Biochemist: An aspartate on a helical stretch of the target sits cupped by serines and a lysine from the antibody. The target is an ABM domain-containing protein from Comamonadaceae, and the binder is an Fv, numbered sequentially along each chain.

Target: MRAVMVRYRVKPEMAAENERLVRAVYAELQAVKPAGLSYQTHKLADGVSFVHVAMYGDGVLESPLPGLTAFKAFTADIKARCDELPVTQELQPIGFFSSLS

Starting Fv: VH: DVQLQESGPGLVKPSQSLSLTCSVTGYSIKNGYSLSWIRQFPGNKLEWMGYISASGKTGFNPSLKSRFSITRDTSKNQFFLKLNSVTTEDTATYYCTREKPFNSAFDFWGQGTSVTVSS VL: DIQLTQTTSSLSASLGDRVTISCRASQDISDYVNWYQQKPDGTVKLLIYYTSGLHSGVPSRFTASGSGRDYSLAISNLEQEDIATYFCQQGRSEPATFGGGTKLEIK

Backbone model:
């Protein structure tokens, strides 16, 4: 199992647009339901910082996210939306638990 | 597999325009990544020239100002460099590159095409 | 523009050696440093992104570190294929800028 974190900060005037683009990704994920992906996005209390965490199951060699139309739209101009550019950090999974329903 | 390949004339006369093509295979240029032109002068100095984003927006190095433009043809999966009013100082190897949407790194480079500006 | 300085323009080393290539920025670049290898035939490949992230397919004998204005690339257990020029690049702000390069030769 692999995990990746992406973090960035958007310009204040772009926060609503960034959130709209991210919500479109989640709408597409709900429709496509790609196998072997756990994905979550959080906006920090400052209203402008975002953290994305992706986890990929064993045997998932390439992320399904770049194939999504909404994800391509989200990434197309992300640099121009940011005060702090997106950075990726590889994570070591230590545990995973969810009972939300 | 993602590949980028430059093409165009190797020799251009001073005061004319330089036009280069980058042909992209392995993904659609409308999708997710910015594409850039980077040139390398004699003596190895690299200069980023500008980009075209996946949505078609452009930005350029202020050092090139109004001389430089980037366009694309998404139906052919190509993007183009045009540099007007060239001088011998524009003699360089020209690379087309792809920029990762995260980390601001150029993850794929073309082979480079040599352009000489001389009479 | 942010300037990057690689004070060593060339290095000569033996197979199996470890070398370190330095890059200093004119201002704090907040870890937005990438490293590239340019082979003698002119081909360029990304090695390291965001200070220390290893690009896919790059051997683990390439490592990198730094912070603030000072960054470095280290190559352990040098091999013949490592004959190349190495460039740092900052991605902190436009225009993207590159160091002057460090040419590595194996004797």
């Amino acid at each position: 199992m692999r995990a990746v974190m992406v973090r960035y900060r958007v310009k204040p005037e772009m926060a609503a647009e960034n959130e709209r683009l991210v919500r479109a990704v989640y709408a597409e994920l709900q429709a496509v339901k790609p196998a072997g992906l756990s994905y979550q996005t959080h906006k920090l209390a400052d209203g402008v910082s975002f953290v994305h965490v992706a986890m990929y199951g064993d045997g998932v060699l390439e992320s399904p996210l770049p194939g999504l139309t909404a994800f391509k739209a989200f990434t197309a101009d992300i640099k121009a939306r940011c005060d702090e550019l997106p950075v990726t950090q590889e994570l070591q999974p230590i545990g995973f638990f969810s009972s939300l329903s | 597999d993602v590949q980028l390949q430059e093409s165009g004339p190797g020799l251009v006369k001073p005061s004319q325009s330089l036009s280069l093509t980058c042909s992209v295979t392995g993904y659609s240029i409308k999708n997710g990544y910015s594409l850039s032109w980077i040139r390398q002068f004699p003596g190895n100095k690299l200069e980023w020239m500008g980009y075209i984003s996946a949505s078609g927006k452009t930005g350029f190095n202020p050092s090139l100002k109004s001389r430089f433009s980037i366009t694309r043809d998404t139906s052919k999966n190509q993007f183009f460099l045009k540099l007007n009013s060239v001088t011998t100082e524009d003699t360089a190897t020209y690379y087309c590159t792809r920029e990762k949407p995260f980390n601001s790194a150029f993850d794929f480079w073309g082979q480079g095409t040599s352009v000489t500006v001389s009479s | 523009d942010i300037q990057l300085t690689q004070t060593t323009s060339s290095l000569s080393a033996s197979l199996g050696d470890r070398v370190t290539i330095s890059c200093r920025a004119s201002q704090d670049i907040s870890d937005y440093v990438n490293w590239y290898q340019q082979k003698p035939d002119g081909t360029v490949k990304l090695l390291i992104y965001y200070t220390s992230g290893l690009h896919s397919g790059v051997p683990s004998r390439f490592t990198a570190s730094g912070s603030g204005r000072d960054y470095s690339l280290a190559i352990s257990n040098l091999e013949q294929e490592d004959i190349a020029t190495y460039f740092c690049q900052q991605g902190r702000s436009e225009p993207a800028t590159f160091g002057g390069g460090t040419k590595l030769e194996i004797k």

What does the site look like?

Structural biologist: That aspartate is D77. VH covers the helical stretch from F71 to K79, while CDR-H3 and VL meet the loop and strand from L85 to T88. All structures here, and all verdicts on whether binding rises, falls or holds, are computed rather than measured. Each round is compared with the baseline, the best design so far.

Biochemist: Rate VH S53D with VH N103F as positive, negative or null for affinity.

Structural biologist: Strongly negative, by prediction. In the baseline, S53 in CDR-H2 hydrogen-bonds to target D77, and N103 in CDR-H3 bonds to the backbone of P86 and T88. The variant has no reliable pose. A carboxylate facing D77 could be repelled, but either mutation may be responsible.

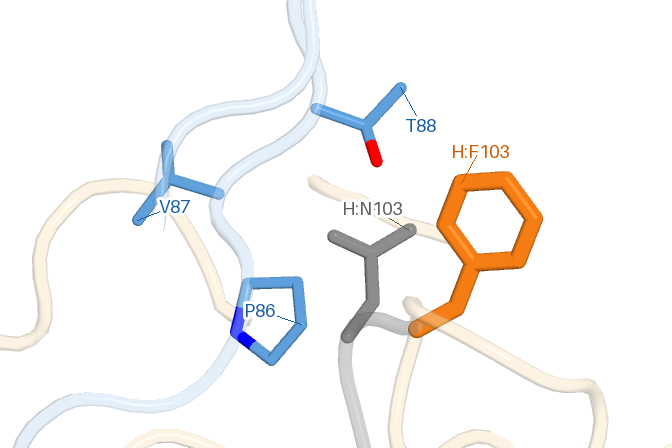
VH N103F near target P86, V87 and T88, with the old side chain gray, the new one orange and target residues blue. Dashes in these pictures mark polar contacts in a single prediction; the description keeps to bonds found in a majority of the models.

Biochemist: For VH N31R, which way does binding move?

Structural biologist: Sharply downward, the prediction says. N31 in CDR-H1 rests against target K72, and with arginine the complex cannot be placed confidently. A long cation beside a lysine is a plausible cause.

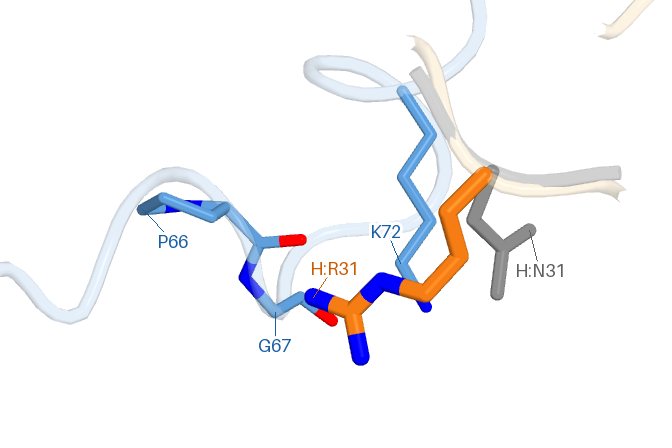
VH N31R, laid onto the earlier design's pose, with target P66, G67 and K72.

Biochemist: Tell me plainly whether VH P101K helps or harms.

Structural biologist: It is predicted to harm badly. P101 in CDR-H3 sits against target T75, and the lysine variant yields no trustworthy pose. Proline restricts the backbone, so I suspect a flexible, charged replacement unsettles the loop.

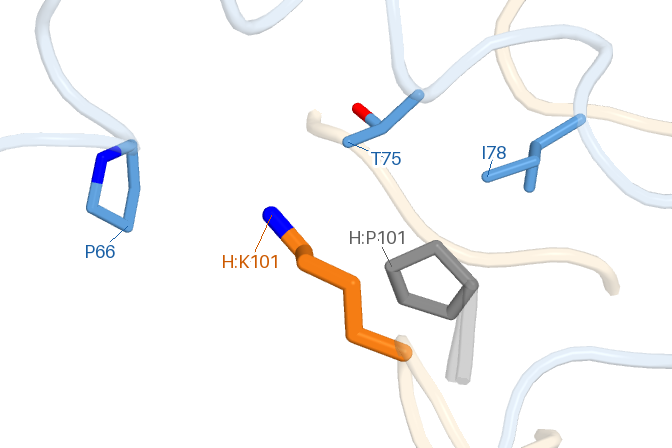
VH P101K with target P66, T75 and I78.

Biochemist: Rate VL R92S: helps, hurts or neutral?

Structural biologist: About neutral in the model, so the baseline stands. R92 in CDR-L3 only grazes target D83, and serine only grazes L85, which suggests a peripheral position. VL Y50 also loses its hydrogen bond to target R7, at no evident cost.

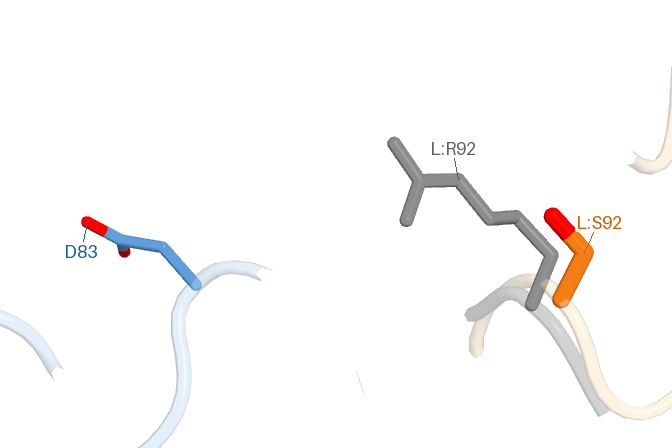
VL R92S with target D83.

Biochemist: Would VH S53V be a gain or a loss?

Structural biologist: A predicted loss. Valine has no hydroxyl to offer target D77 and puts a branched hydrocarbon beside a charge. That may explain the result, though the pose is too uncertain to read.

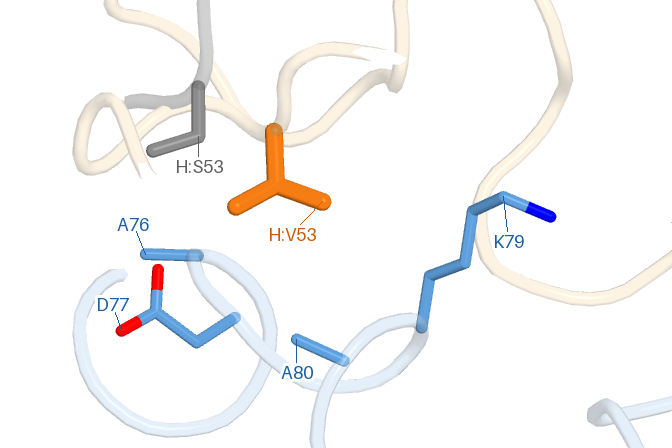
VH S53V with target A76, D77, K79 and A80.

Biochemist: Is VH L35W positive, negative or null?

Structural biologist: Positive, most likely, and it becomes the baseline. Neither leucine nor tryptophan at this CDR-H1 position makes steady contact with the target. Yet VH F102 now reaches target T88, and VH N103 gains a hydrogen bond to it. I infer that the larger ring supports CDR-H3 from within the antibody.

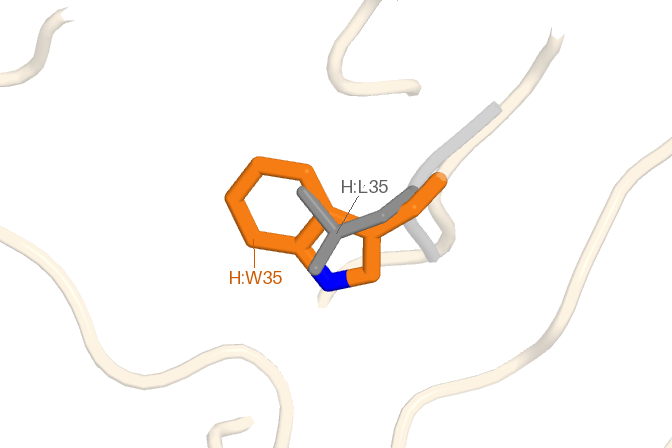
VH L35W, with no target residue close enough to be drawn.

Biochemist: On that baseline, what direction does binding take with VL Y50W?

Structural biologist: Downward, as modelled. Y50 in CDR-L2 lies against target V87 and Q89 and hydrogen-bonds to R7. Tryptophan keeps the packing but loses the bond. Since that bond also vanishes harmlessly with VL R92S, the bulkier ring may be part of the cost.

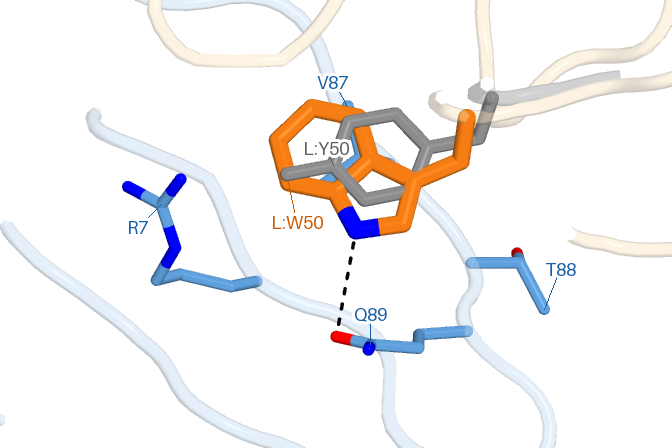
VL Y50W with target R7, V87, T88 and Q89.

Biochemist: Does VH S53H help or harm?

Structural biologist: It harms severely in the prediction, and no dependable pose emerges. Histidine can donate a hydrogen bond, but its ring probably does not fit where serine meets target D77.

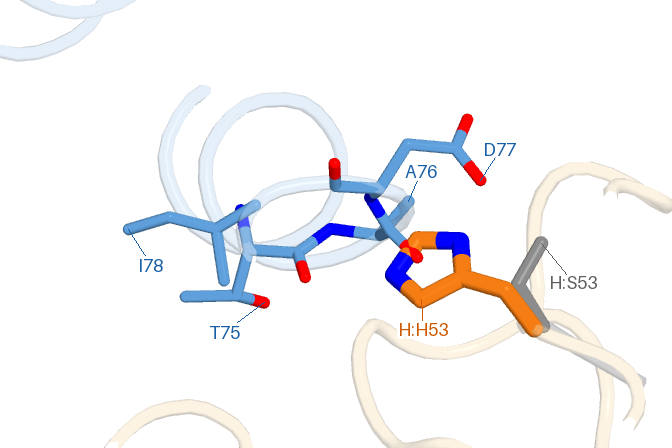
VH S53H, laid onto the earlier design's pose, with target T75, A76, D77 and I78.

Biochemist: Rate VH S53G with VL Y49L: helps, hurts or neutral?

Structural biologist: The pair is predicted to hurt. Glycine gives up the bond to target D77 and just brushes A76. Y49, a framework residue, lightly touches target T88 and E90, whereas leucine has no steady contact. The T88 contacts gained with VH W35 disappear too. I cannot divide the blame, but small size alone seems insufficient at VH 53.

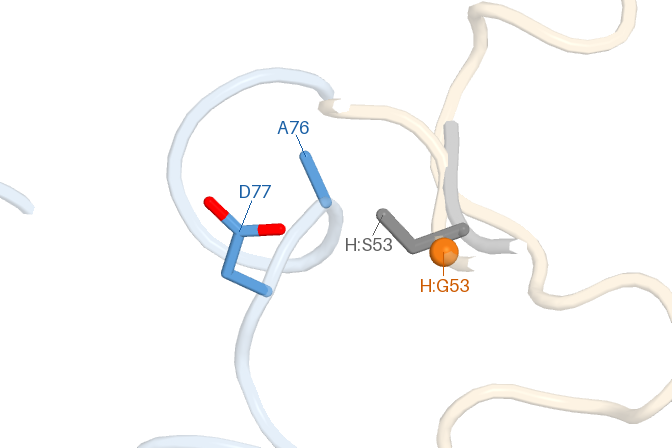
VH S53G with target A76 and D77.

Biochemist: Would VH P101I be a gain or a loss?

Structural biologist: A loss is expected. Isoleucine still meets target T75, but VH N31 leaves K72 and VH G32 loses its backbone bond to T75. Taken with the lysine result, this suggests that proline's compact, rigid shape helps the neighbouring CDR-H1 stay seated.

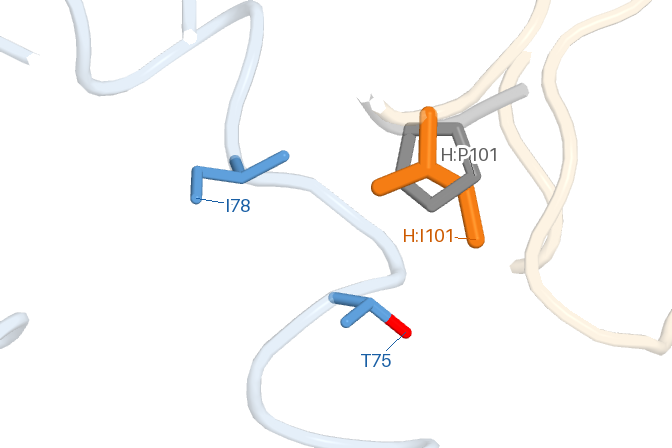
VH P101I with target T75 and I78.

Biochemist: How do you rate VH N103G with VL Y50F for affinity?

Structural biologist: Very negative, most likely, and the pose is unreliable. Glycine removes the side chain from a residue that touches target V87 and bonds to P86 and T88, and it may loosen the loop. Phenylalanine lacks the hydroxyl Y50 can offer R7. Their separate effects are unknown.

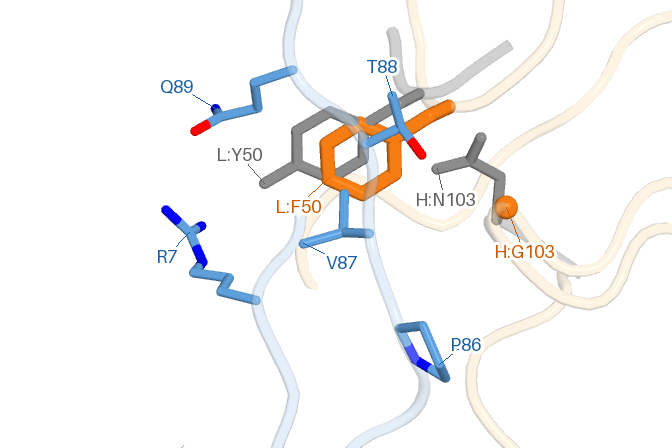
VL Y50F and VH N103G with target R7, P86, V87, T88 and Q89.

Biochemist: For VL G91Y, what is the direction of any change?

Structural biologist: Steeply upward in the prediction, so it joins VH W35 in the baseline. Glycine in CDR-L3 scarcely reaches target L85, while tyrosine lies against both L85 and V87. The ring appears to fill vacant space over these hydrophobic side chains.

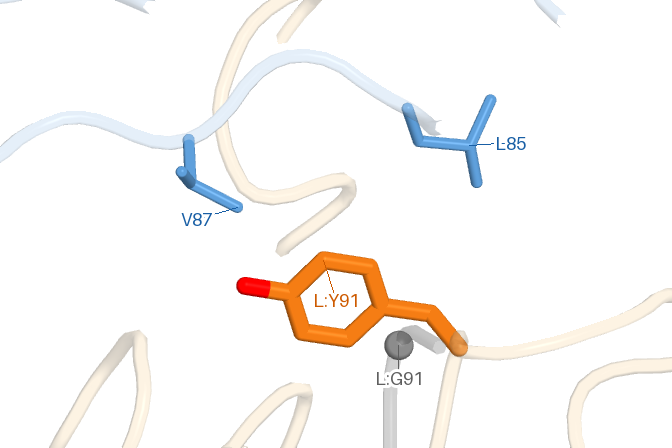
VL G91Y with target L85 and V87.

Biochemist: Plainly, does VH G32A with VL V33L help or harm?

Structural biologist: It harms greatly, as computed. The backbone of G32 in CDR-H1 hydrogen-bonds to target T75, whereas alanine merely skims T75 and A76. VL 33, in CDR-L1, has no steady target contact with either side chain.

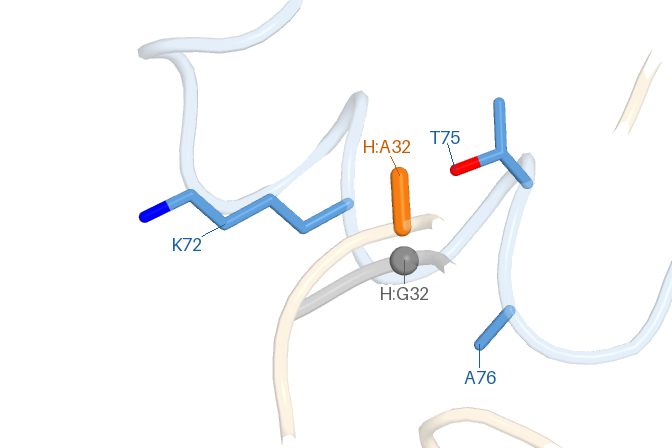
VH G32A with target K72, T75 and A76.

Biochemist: And VH G32A alone: helps, hurts or neutral?

Structural biologist: It is predicted to hurt, though less than the pair. The T75 bond is again missing, leaving faint contact with target K72, T75 and A76. Even a methyl group seems to obstruct the close approach. VL V33L presumably adds its own cost, which the contacts do not explain.

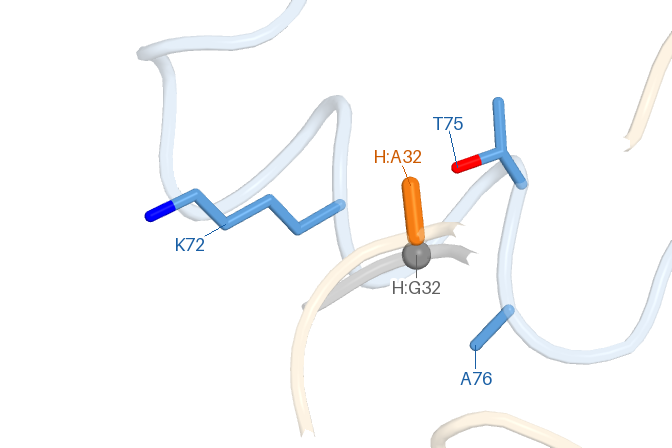
VH G32A alone, with target K72, T75 and A76.

Biochemist: Is VH S55L with VH F102L a gain or a loss?

Structural biologist: A large predicted loss. In CDR-H2, L55 trades serine's hydrogen bond to target D77 for packing against A76. In CDR-H3, F102 contacts target V6, F71, T75, P86 and T88. Leucine there drops F71 and T88 and adds I78. VH N103 also loses its hold on V87 and the backbone of P86 and T88. With both mutations present, neither can be singled out.

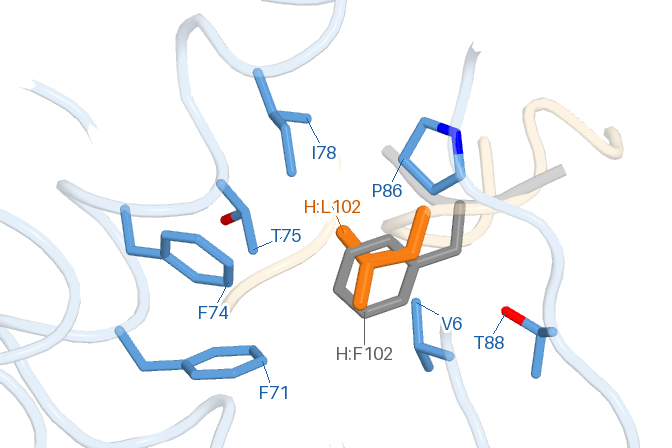
VH F102L with target V6, F71, F74, T75, I78, P86 and T88.

Biochemist: Is VL Y32V positive, negative or null?

Structural biologist: Markedly negative, the model indicates. Y32 in CDR-L1 covers target L85 and V87 and hydrogen-bonds to the L85 backbone. Valine hardly reaches V87. VL Y50 loses its bond to R7, VH F102 leaves T88, and VH N103 swaps a T88 hydrogen bond for packing. The position seems to need tyrosine's reach.

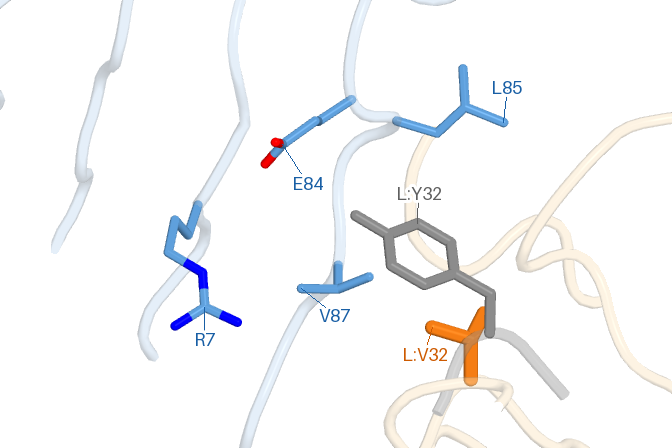
VL Y32V with target R7, E84, L85 and V87.

Biochemist: For VH F102L with VH S104L, which way does binding go?

Structural biologist: Upward by prediction, and both enter the baseline. L102 nestles against target V6, T75 and I78 and makes a backbone hydrogen bond to T88. Further along CDR-H3, S104 only brushes L85, whereas leucine presses against L85 and K79. VH N103 again loses its V87 and backbone contacts, so these appear replaceable. F102L occurs in both a losing and a winning pair, which suggests that its partner matters, but neither mutation is tested alone.

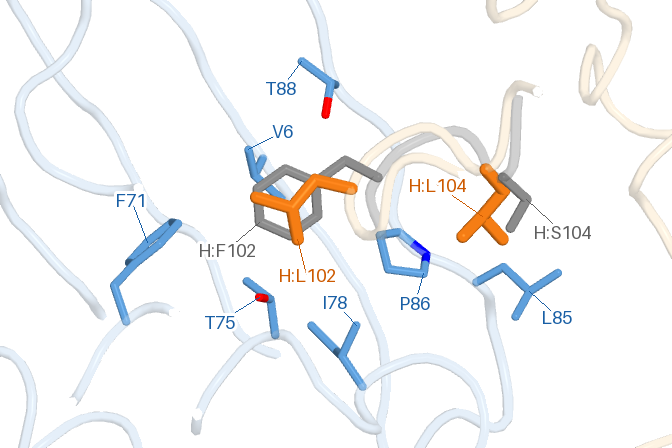
VH F102L and S104L with target V6, F71, T75, I78, L85, P86 and T88.

Biochemist: Which design is best overall?

Structural biologist: The one carrying VH L35W, F102L and S104L with VL G91Y. It is predicted to bind far better than the start, with a confidently modelled interface.

Final Fv: VH: DVQLQESGPGLVKPSQSLSLTCSVTGYSIKNGYSWSWIRQFPGNKLEWMGYISASGKTGFNPSLKSRFSITRDTSKNQFFLKLNSVTTEDTATYYCTREKPLNLAFDFWGQGTSVTVSS VL: DIQLTQTTSSLSASLGDRVTISCRASQDISDYVNWYQQKPDGTVKLLIYYTSGLHSGVPSRFTASGSGRDYSLAISNLEQEDIATYFCQQYRSEPATFGGGTKLEIK

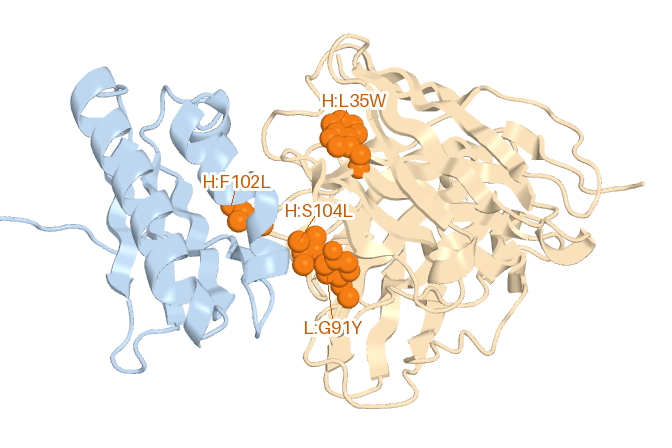
The final complex, with the target pale blue, the binder pale orange and side chains that differ from the start as orange spheres.

Biochemist: So what does this target want from a binder?

Structural biologist: Along the helical stretch, the predictions favor a close fit with small residues: VH G32 and P101 at target T75, and the hydroxyls of VH S53 and S55 at D77. VH K57 and E99 make salt bridges to target D77 and K79, although neither is varied.

Across the loop and strands, they favor more hydrophobic coverage. VL Y32 lies over target L85 and V87, and VL Y50 over V87 and Q89. The VH leucines work as a pair, L102 at target V6, T75 and I78, and L104 at K79 and L85. VH W35 seems to help indirectly. Tyrosine is also favored at VL 91, though its packing is not among the final model's main contacts.

The predictions argue against positive charge at VH 31 or 101, enlarging VH G32, replacing VH S53, shrinking VL Y32 and putting tryptophan at VL 50.